The target was a carboxypeptidase regulatory-like domain-containing protein from Actinomycetes, possibly represented by a single domain. The site comprised several strands and adjoining loops.

Target sequence: MRLDPGAHVHGTVRNRAGHPVDDARVTLLDAAGNTVATTVTDAHGAYAFNDLDTGDYTVIASGYAPQAVPLRVSGEGEKDADMNLGH

Starting antibody Fv: VH: QVQLQQSGAELVKPGASVKLSCKASGYTSPVAFMNWVRQRPEQGLEWIGWIFPLNGKIQYNEKFKGKATLTTDTSSSTAYMQLSRLTSEDSAVYFCARWDFPDENMYWGQGTLVTVSA VL: DIVMTQSPATLSVTPGDRVSLSCRASQSINNLLHWYQQKSHESPRLLIKYASELASGIPSRFSGSGSGSDFTLSINSVEPEDVGVYYCQNNNRVPRTFGAGTKLELK

Structure prediction before any mutation:
Amino acid sequence: MRLDPGAHVHGTVRNRAGHPVDDARVTLLDAAGNTVATTVTDAHGAYAFNDLDTGDYTVIASGYAPQAVPLRVSGEGEKDADMNLGH
Amino acid sequence: QVQLQQSGAELVKPGASVKLSCKASGYTSPVAFMNWVRQRPEQGLEWIGWIFPLNGKIQYNEKFKGKATLTTDTSSSTAYMQLSRLTSEDSAVYFCARWDFPDENMYWGQGTLVTVSA
Amino acid sequence: DIVMTQSPATLSVTPGDRVSLSCRASQSINNLLHWYQQKSHESPRLLIKYASELASGIPSRFSGSGSGSDFTLSINSVEPEDVGVYYCQNNNRVPRTFGAGTKLELK
Repeated sequence: MRLDPGAHVHGTVRNRAGHPVDDARVTLLDAAGNTVATTVTDAHGAYAFNDLDTGDYTVIASGYAPQAVPLRVSGEGEKDADMNLGH
Repeated sequence: QVQLQQSGAELVKPGASVKLSCKASGYTSPVAFMNWVRQRPEQGLEWIGWIFPLNGKIQYNEKFKGKATLTTDTSSSTAYMQLSRLTSEDSAVYFCARWDFPDENMYWGQGTLVTVSA
Repeated sequence: DIVMTQSPATLSVTPGDRVSLSCRASQSINNLLHWYQQKSHESPRLLIKYASELASGIPSRFSGSGSGSDFTLSINSVEPEDVGVYYCQNNNRVPRTFGAGTKLELK
């Protein structure tokens, strides 16, 4: 059986100086407060979550300069969820 | 360092309501979950729910819906939990606990004893 | 609701013993498990986050392992101040349920 592909969300985590934050935990919560996924940023501050269903999410970056952003996922394909301090 | 100061003990009659408070200080970021946890005498920990003060979102344990109501006052860094229609089964220590994202740590208040007695 | 099952309910030990406490989730929670210690007349404190990461300020004799549905808290050389109740908590699904606890006591 084949399921329709979900959205692929990717982004970067940066500090106020614009530098990427590596090794930061990024947590994806759904609207019900469940932790759908976690990942850790790479040396370029990059993270990704794959195959997300349509819905409302909250993306939270942990560590030195944490932030939380809302993320609306609708449809399929590539989505961008950059978390930039000071922008 | 993060500290949580909870309101004092409550002695109330069945059917009453109480509003418990939890004042946070010493944190460096507002990105945190404020959790509430019940511990009945000689028993373990029960998760009641959390509030995310940054956006006001609340999640309840279904068991506590209608019993507990969570609010926050961001200007005073204080979280509140109102407990309604109290019975003797609600007699317990109630903790607030803050998951602080900068440290990735859980900071606990000292607990508030609620005693429901006729 | 995810049921967190801890065993044993009580563990009696001698200082210096290596001990292991078990926590089992009724379904996979990946590594989204926290361990807490509660000493008598105190609030809980976080020991281990995300199954295996030591919380800040926690002595290195504590460690955590496991993923999926089976988790272990280990103390490699028990000290008298380790007496208390140890709880695991599901950090994956709402409600964020706790296990019933394992009481660690000295013999």

Numbering is sequential along each chain. Binder residues are marked VH or VL, and unmarked residues belong to the target. All structures and outcomes were computed predictions, untested by experiment. Each mutant was made from and compared with the current lead, initially the starting Fv.

## Mutant 1

The edits were VH F101->M + VL N91->K + VL R93->K + VL V94->R. VH F101 had rested against I60 and P66, while the VL residues, all in CDR-L3, had lined the G33–T35 loop. Owing to these edits, the complex was predicted to weaken greatly. No reliable binding geometry emerged, and no single edit could be blamed.

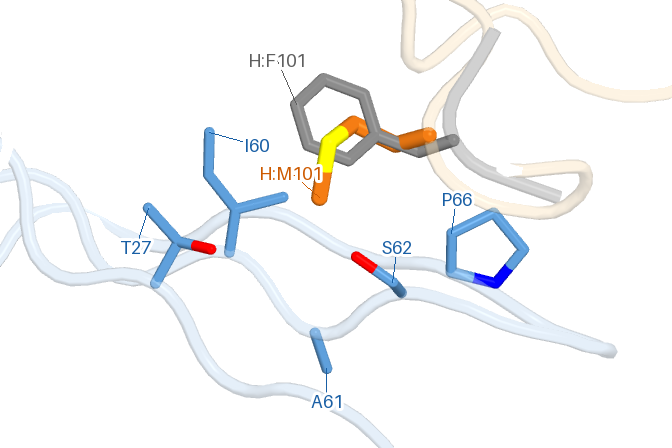
VH F101->M is overlaid on the lead's pose near I60 and P66, with the old side chain gray, the new one orange and target residues blue. Throughout, dashed lines are the polar contacts of just the one model drawn; some don't hold up in repeat predictions, and the text doesn't count them.

## Mutant 2

VH E104->R reversed a CDR-H3 charge that had formed a salt bridge with R25 and a hydrogen bond with S62. Predicted affinity after this edit was sharply reduced. The Fv could not be placed reliably, probably because repulsion from R25 replaced attraction.

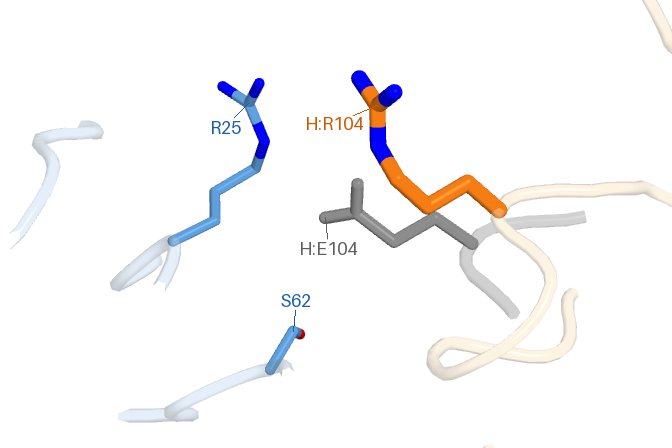
VH E104->R is shown with R25 and S62.

## Mutant 3

VL Y50->F removed the hydroxyl from a CDR-L2 ring lying against R25. Under this edit, modelled binding was essentially unaffected, and the current lead stayed. Phenylalanine kept the contact, suggesting that the ring supplied it.

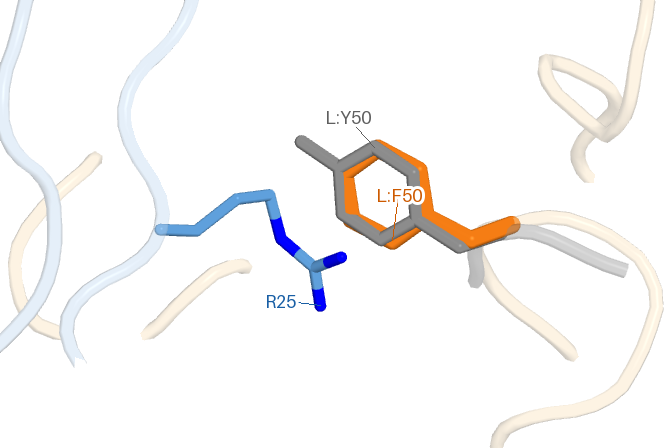
VL Y50->F is shown beside R25.

## Mutant 4

This mutant combined VH L54->V + VH F101->I + VL N92->Q + VL R93->N. The original residues had, respectively, grazed A68, covered I60 and P66, paired backbones with T35, and leaned on N34. With these edits, the predicted complex stayed about as stable as before, and none was kept.

VH I101 still covered I60 and P66 and reached S62, but lacked phenylalanine's backbone hydrogen bond with G63. VL Q92 retained the backbone pairing, while VH V54 and VL N93 made only marginal contact. The hydrogen bonds from VH E104 to S62 and VL N91 to T35 disappeared. Preserved hydrophobic packing may have made these losses tolerable.

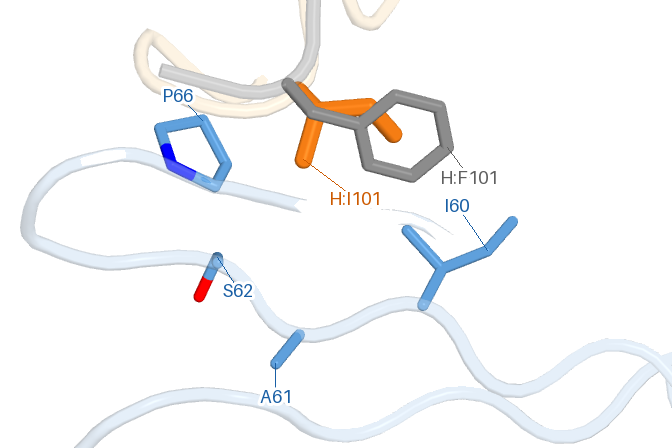
VH F101->I is shown with I60, S62 and P66.

## Mutant 5

VH F101->V + VL N91->H + VL R93->Q + VL V94->M changed the ring over I60 and P66 and the residues along G33–T35. Expected affinity after these edits was much lower. No dependable pose was found. Valine may have been too small or histidine awkward beside the loop, but their effects were not separated.

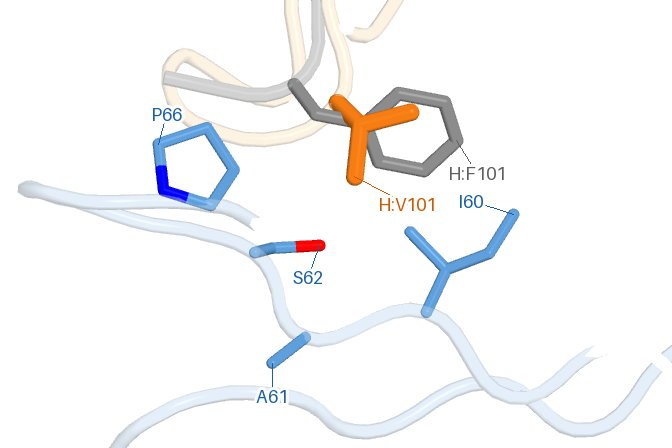
VH F101->V is overlaid on the lead's pose near I60 and P66.

## Mutant 6

VL R96->Y replaced a CDR-L3 arginine that had hydrogen-bonded to T35 and the G33 backbone. Under this edit, predicted binding was far worse. The pose became uncertain, plausibly because a rigid tyrosine could not reproduce arginine's reach and array of hydrogen-bond donors.

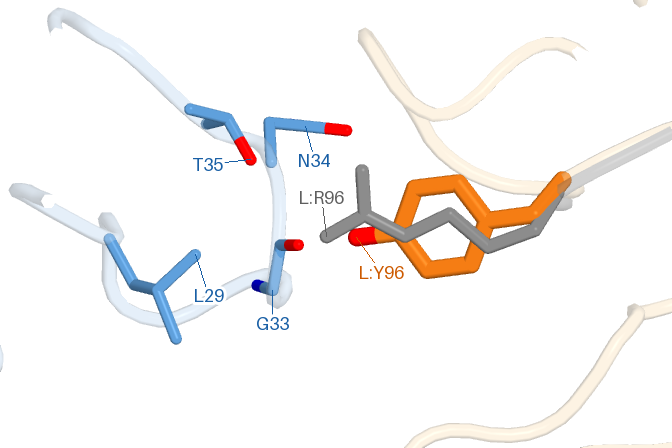
VL R96->Y is overlaid on the lead's pose near L29 and G33–T35.

## Mutant 7

VL V94->M lengthened a residue that had touched G33 and made a backbone hydrogen bond to N34. The modelled complex stayed about as strong as before, and the edit was not retained. Methionine preserved both interactions, so this edit alone was unlikely to explain mutant 5.

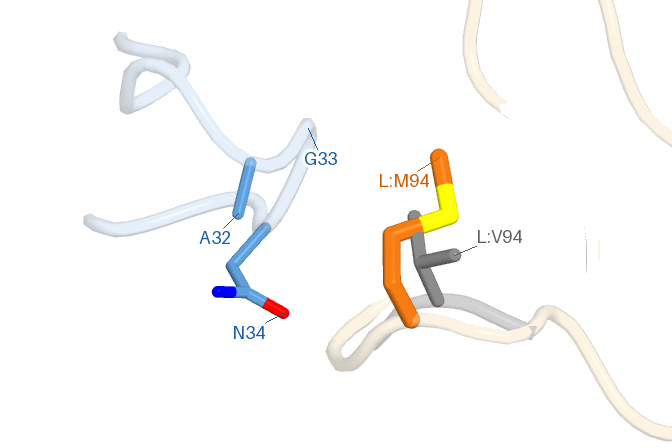
VL V94->M is shown with A32, G33 and N34.

## Mutant 8

VH F101->D put a small acid in place of the CDR-H3 ring covering I60 and P66. Computed affinity after this edit fell steeply. No trustworthy pose remained. Aspartate probably both removed nonpolar packing and brought a charge to a surface poorly able to compensate for its lost hydration.

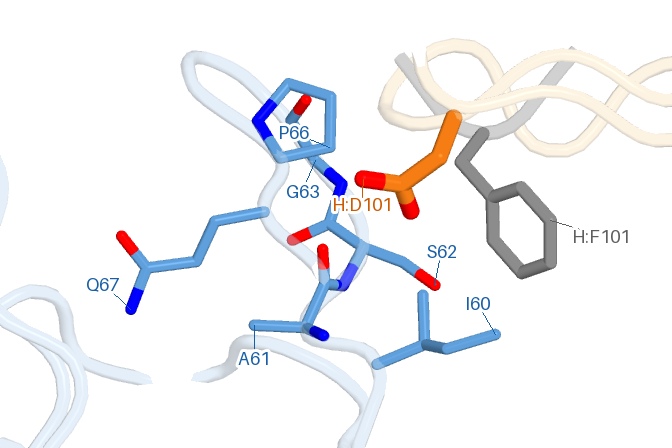
VH F101->D is overlaid on the lead's pose near I60, G63 and P66.

## Mutant 9

VL L32->K introduced a charge where a CDR-L1 leucine had rested on T35. Under this edit, binding was predicted to be much worse. Lysine lay against N34 instead, and the Fv shifted: VH V31 traded Q67 for I60, and VH S29 left P66. A long, charged side chain apparently fitted poorly beside T35.

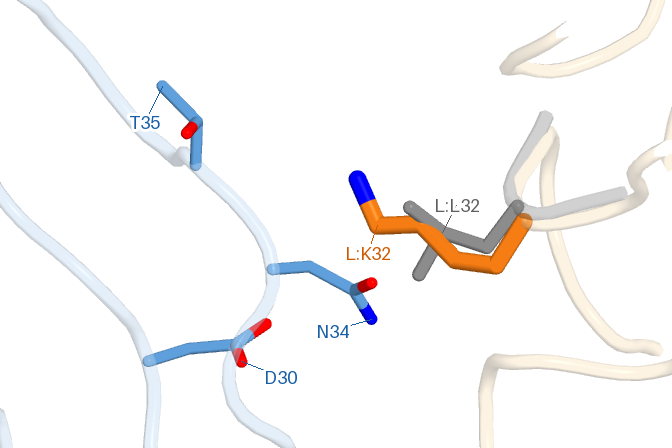
VL L32->K is shown near D30, N34 and T35, with the lead overlaid on the mutant's pose.

## Mutant 10

The edits were VH S29->T + VH F33->P + VH F52->L + VL N92->T. The old residues had contacted P66, L29, the I60/A68 patch and the T35 backbone, respectively. Owing to this combination, the computed complex weakened severely.

In a displaced pose, VH T29 and VH P33 had no persistent partner, VH L52 met G33, and VL T92 only brushed N34 and T35. Losing aromatic cover over the strands was a plausible cause, although no edit was isolated.

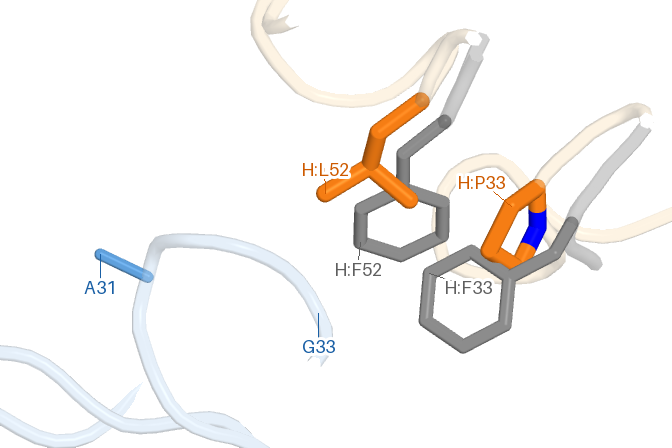
VH F52->L + VH F33->P are shown near A31 and G33, with the lead overlaid on the mutant's pose.

## Mutant 11

VH F33->S + VL Y50->W + VL N91->Y + VL R96->I altered the rings against L29 and R25 and residues hydrogen-bonded to the G33–T35 loop. Predicted affinity after these edits was greatly reduced. New contacts could not be assigned. Given mutant 6, losing VL R96 probably contributed.

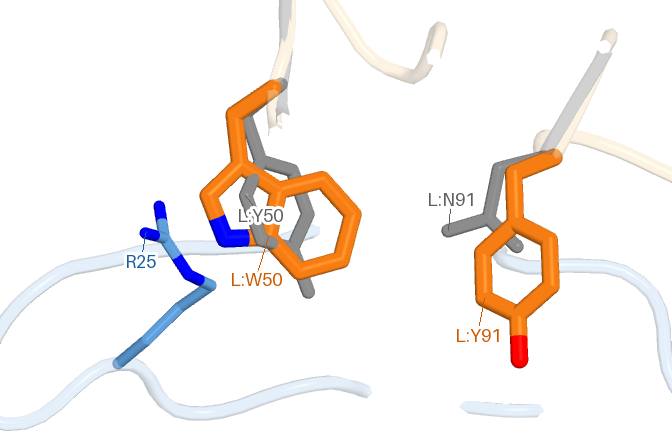
VL Y50->W + VL N91->Y are overlaid on the lead's pose, with R25 drawn.

## Mutant 12

This mutant carried VH F101->K + VH E104->R + VL E53->F + VL N92->D. Both glutamates had formed salt bridges with R25, VH F101 had covered I60 and P66, and VL N92 had paired with T35. Under these edits, modelled binding was far worse. The Fv found no well-defined position, consistent with stripping R25 of its acidic partners and placing charge on a hydrophobic patch.

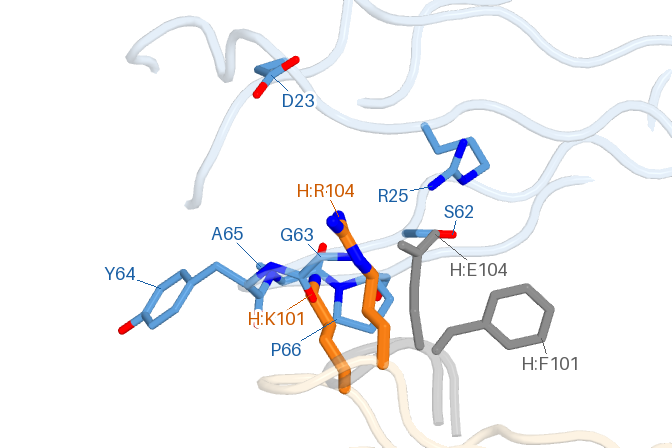
VH E104->R + VH F101->K are overlaid on the lead's pose near R25, S62 and P66.

## Mutant 13

The edits were VH Q59->W + VH F101->Y + VL Y50->Q + VL R96->S. VH Q59 had hydrogen-bonded to the A31 backbone and VL R96 to G33 and T35, while the rings had covered I60/P66 and R25. Owing to these edits, the complex was expected to weaken markedly. Its geometry was unresolved. Removing VL R96 was again a suspect, so tyrosine at VH 101 could not be judged separately.

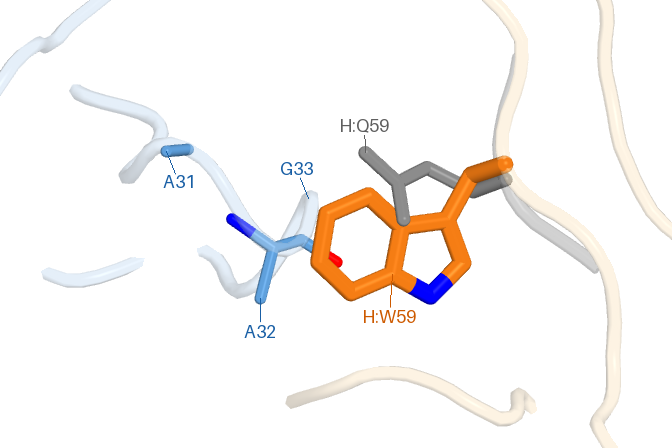
VH Q59->W is overlaid on the lead's pose near A31–G33.

## Mutant 14

VH S29->E placed an acid at a CDR-H1 position touching P66. Predicted affinity after this edit was about unchanged, and serine was retained. Glutamate kept the contact and added a salt bridge with R16, whose benefit may have been offset by the cost of desolvating and ordering flexible side chains.

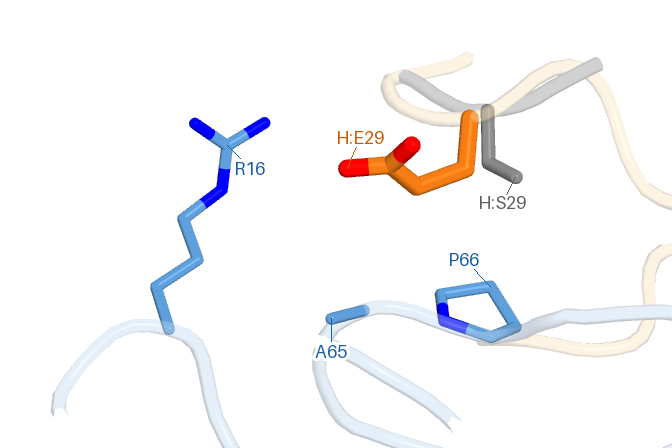
VH S29->E is shown with R16, A65 and P66.

## Mutant 15

VH P53->L replaced a CDR-H2 proline that had no lasting contact with the target. Under this edit, predicted binding was better, and the mutant became the current lead. Leucine also stayed clear of the target, but neighbouring VH L54 now settled against A68. Releasing proline's backbone constraint may have let the loop adjust.

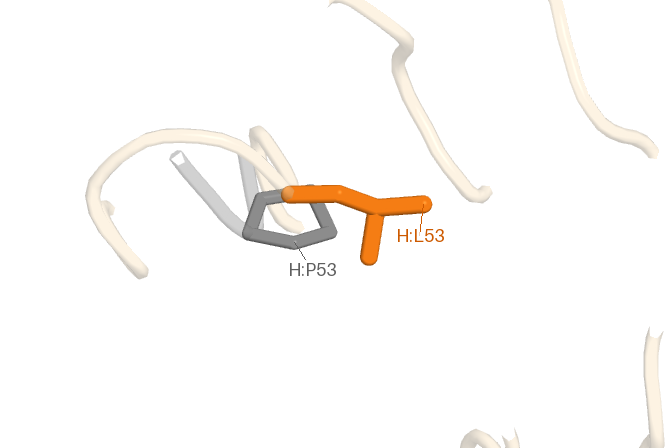
VH P53->L is shown with no target residue near enough to draw.

## Mutant 16

VH E104->D shortened the acid that engaged R25 and S62. Owing to this edit, the modelled complex strengthened, and it joined VH P53->L in the current lead. Aspartate kept the salt bridge and hydrogen bond with less packing, while A68 gained contact with VH V31 and loosened from VH L54. The shorter side chain may have made the same polar bonds at a lower cost in flexibility.

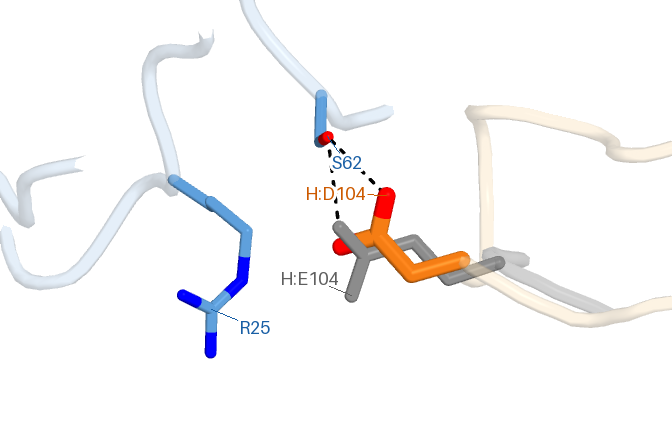
VH E104->D is shown with R25 and S62.

## Mutant 17

The edits were VH L54->F + VH K57->L + VH P102->A + VL N92->K. The old residues had, respectively, grazed A68, hydrogen-bonded to the A31 backbone, touched P66, and paired backbones with T35. Predicted affinity after these edits improved, and all were carried into the current lead.

VH F54 spread across T58, A68 and P70. VL K92 kept the pairing and added hydrogen bonds to the T35 and V36 backbone. VH A102 still met P66, whereas VH L57 only skimmed A31 and G33. Nearby, VH F52 exchanged A68 for L29 and T58, VH W50 reached G33, VH F33 left I60, and VH Q59 lost its bond to A31. The added ring and lysine bonds plausibly outweighed the losses, but neither was tested alone.

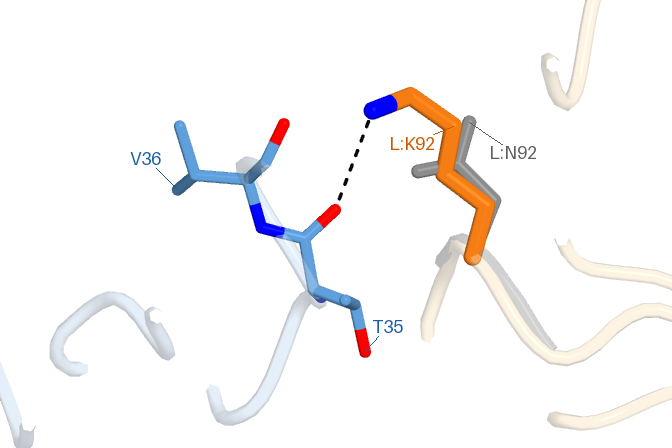
VL N92->K is shown with T35 and V36.

## Mutant 18

VL L32->P replaced the leucine against T35. Under this edit, expected binding was largely unaffected, and leucine was kept. Proline held the contact, although VL V94 no longer lay against G33 and VL R96 lost its bond to T35. Its compact, nonpolar side chain may explain why it was tolerated where lysine was not.

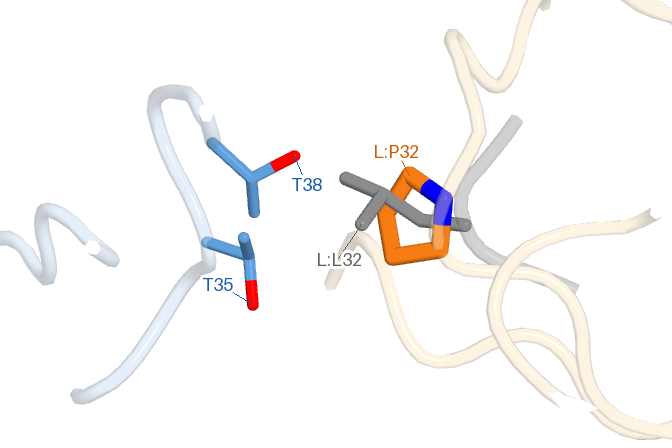
VL L32->P is shown with T35 and T38.

## Final design and target preferences

The best design was mutant 17, predicted to bind far better than the starting Fv. It carried VH P53->L + VH L54->F + VH K57->L + VH P102->A + VH E104->D + VL N92->K.

Final sequences: VH: QVQLQQSGAELVKPGASVKLSCKASGYTSPVAFMNWVRQRPEQGLEWIGWIFLFNGLIQYNEKFKGKATLTTDTSSSTAYMQLSRLTSEDSAVYFCARWDFADDNMYWGQGTLVTVSA VL: DIVMTQSPATLSVTPGDRVSLSCRASQSINNLLHWYQQKSHESPRLLIKYASELASGIPSRFSGSGSGSDFTLSINSVEPEDVGVYYCQNNKRVPRTFGAGTKLELK

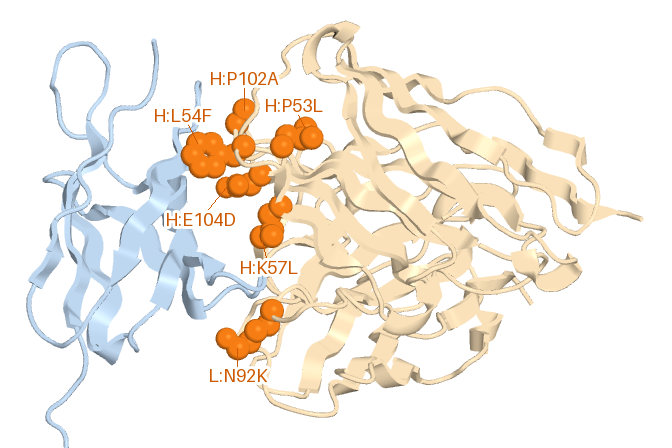
The final complex is shown with the target pale blue, the binder pale orange and side chains differing from the start as orange spheres.

The predictions favored hydrophobic cover over the strands and P66. VH 101 suited phenylalanine, with isoleucine tolerated in one combination, and rings at VH 33, 52 and 54 covered L29, T58, I60, A68 and P70. Leucine was preferred to proline at VH 53, apparently through an indirect effect. R25 favored an acid at VH 104, aspartate over glutamate, accompanied by VL E53 and tyrosine or phenylalanine at VL 50. The G33–V36 stretch was held by CDR-L3 backbone hydrogen bonds and the donors VL R96 and VL K92, with a nonpolar residue at VL 32.

The clearest changes to avoid were arginine at VH 104, aspartate at VH 101, lysine at VL 32 and replacement of VL R96. Every mutant that altered VH F33, VH F52, VH Q59, VL E53 or VL N91 was also predicted to bind far worse, although always alongside other edits.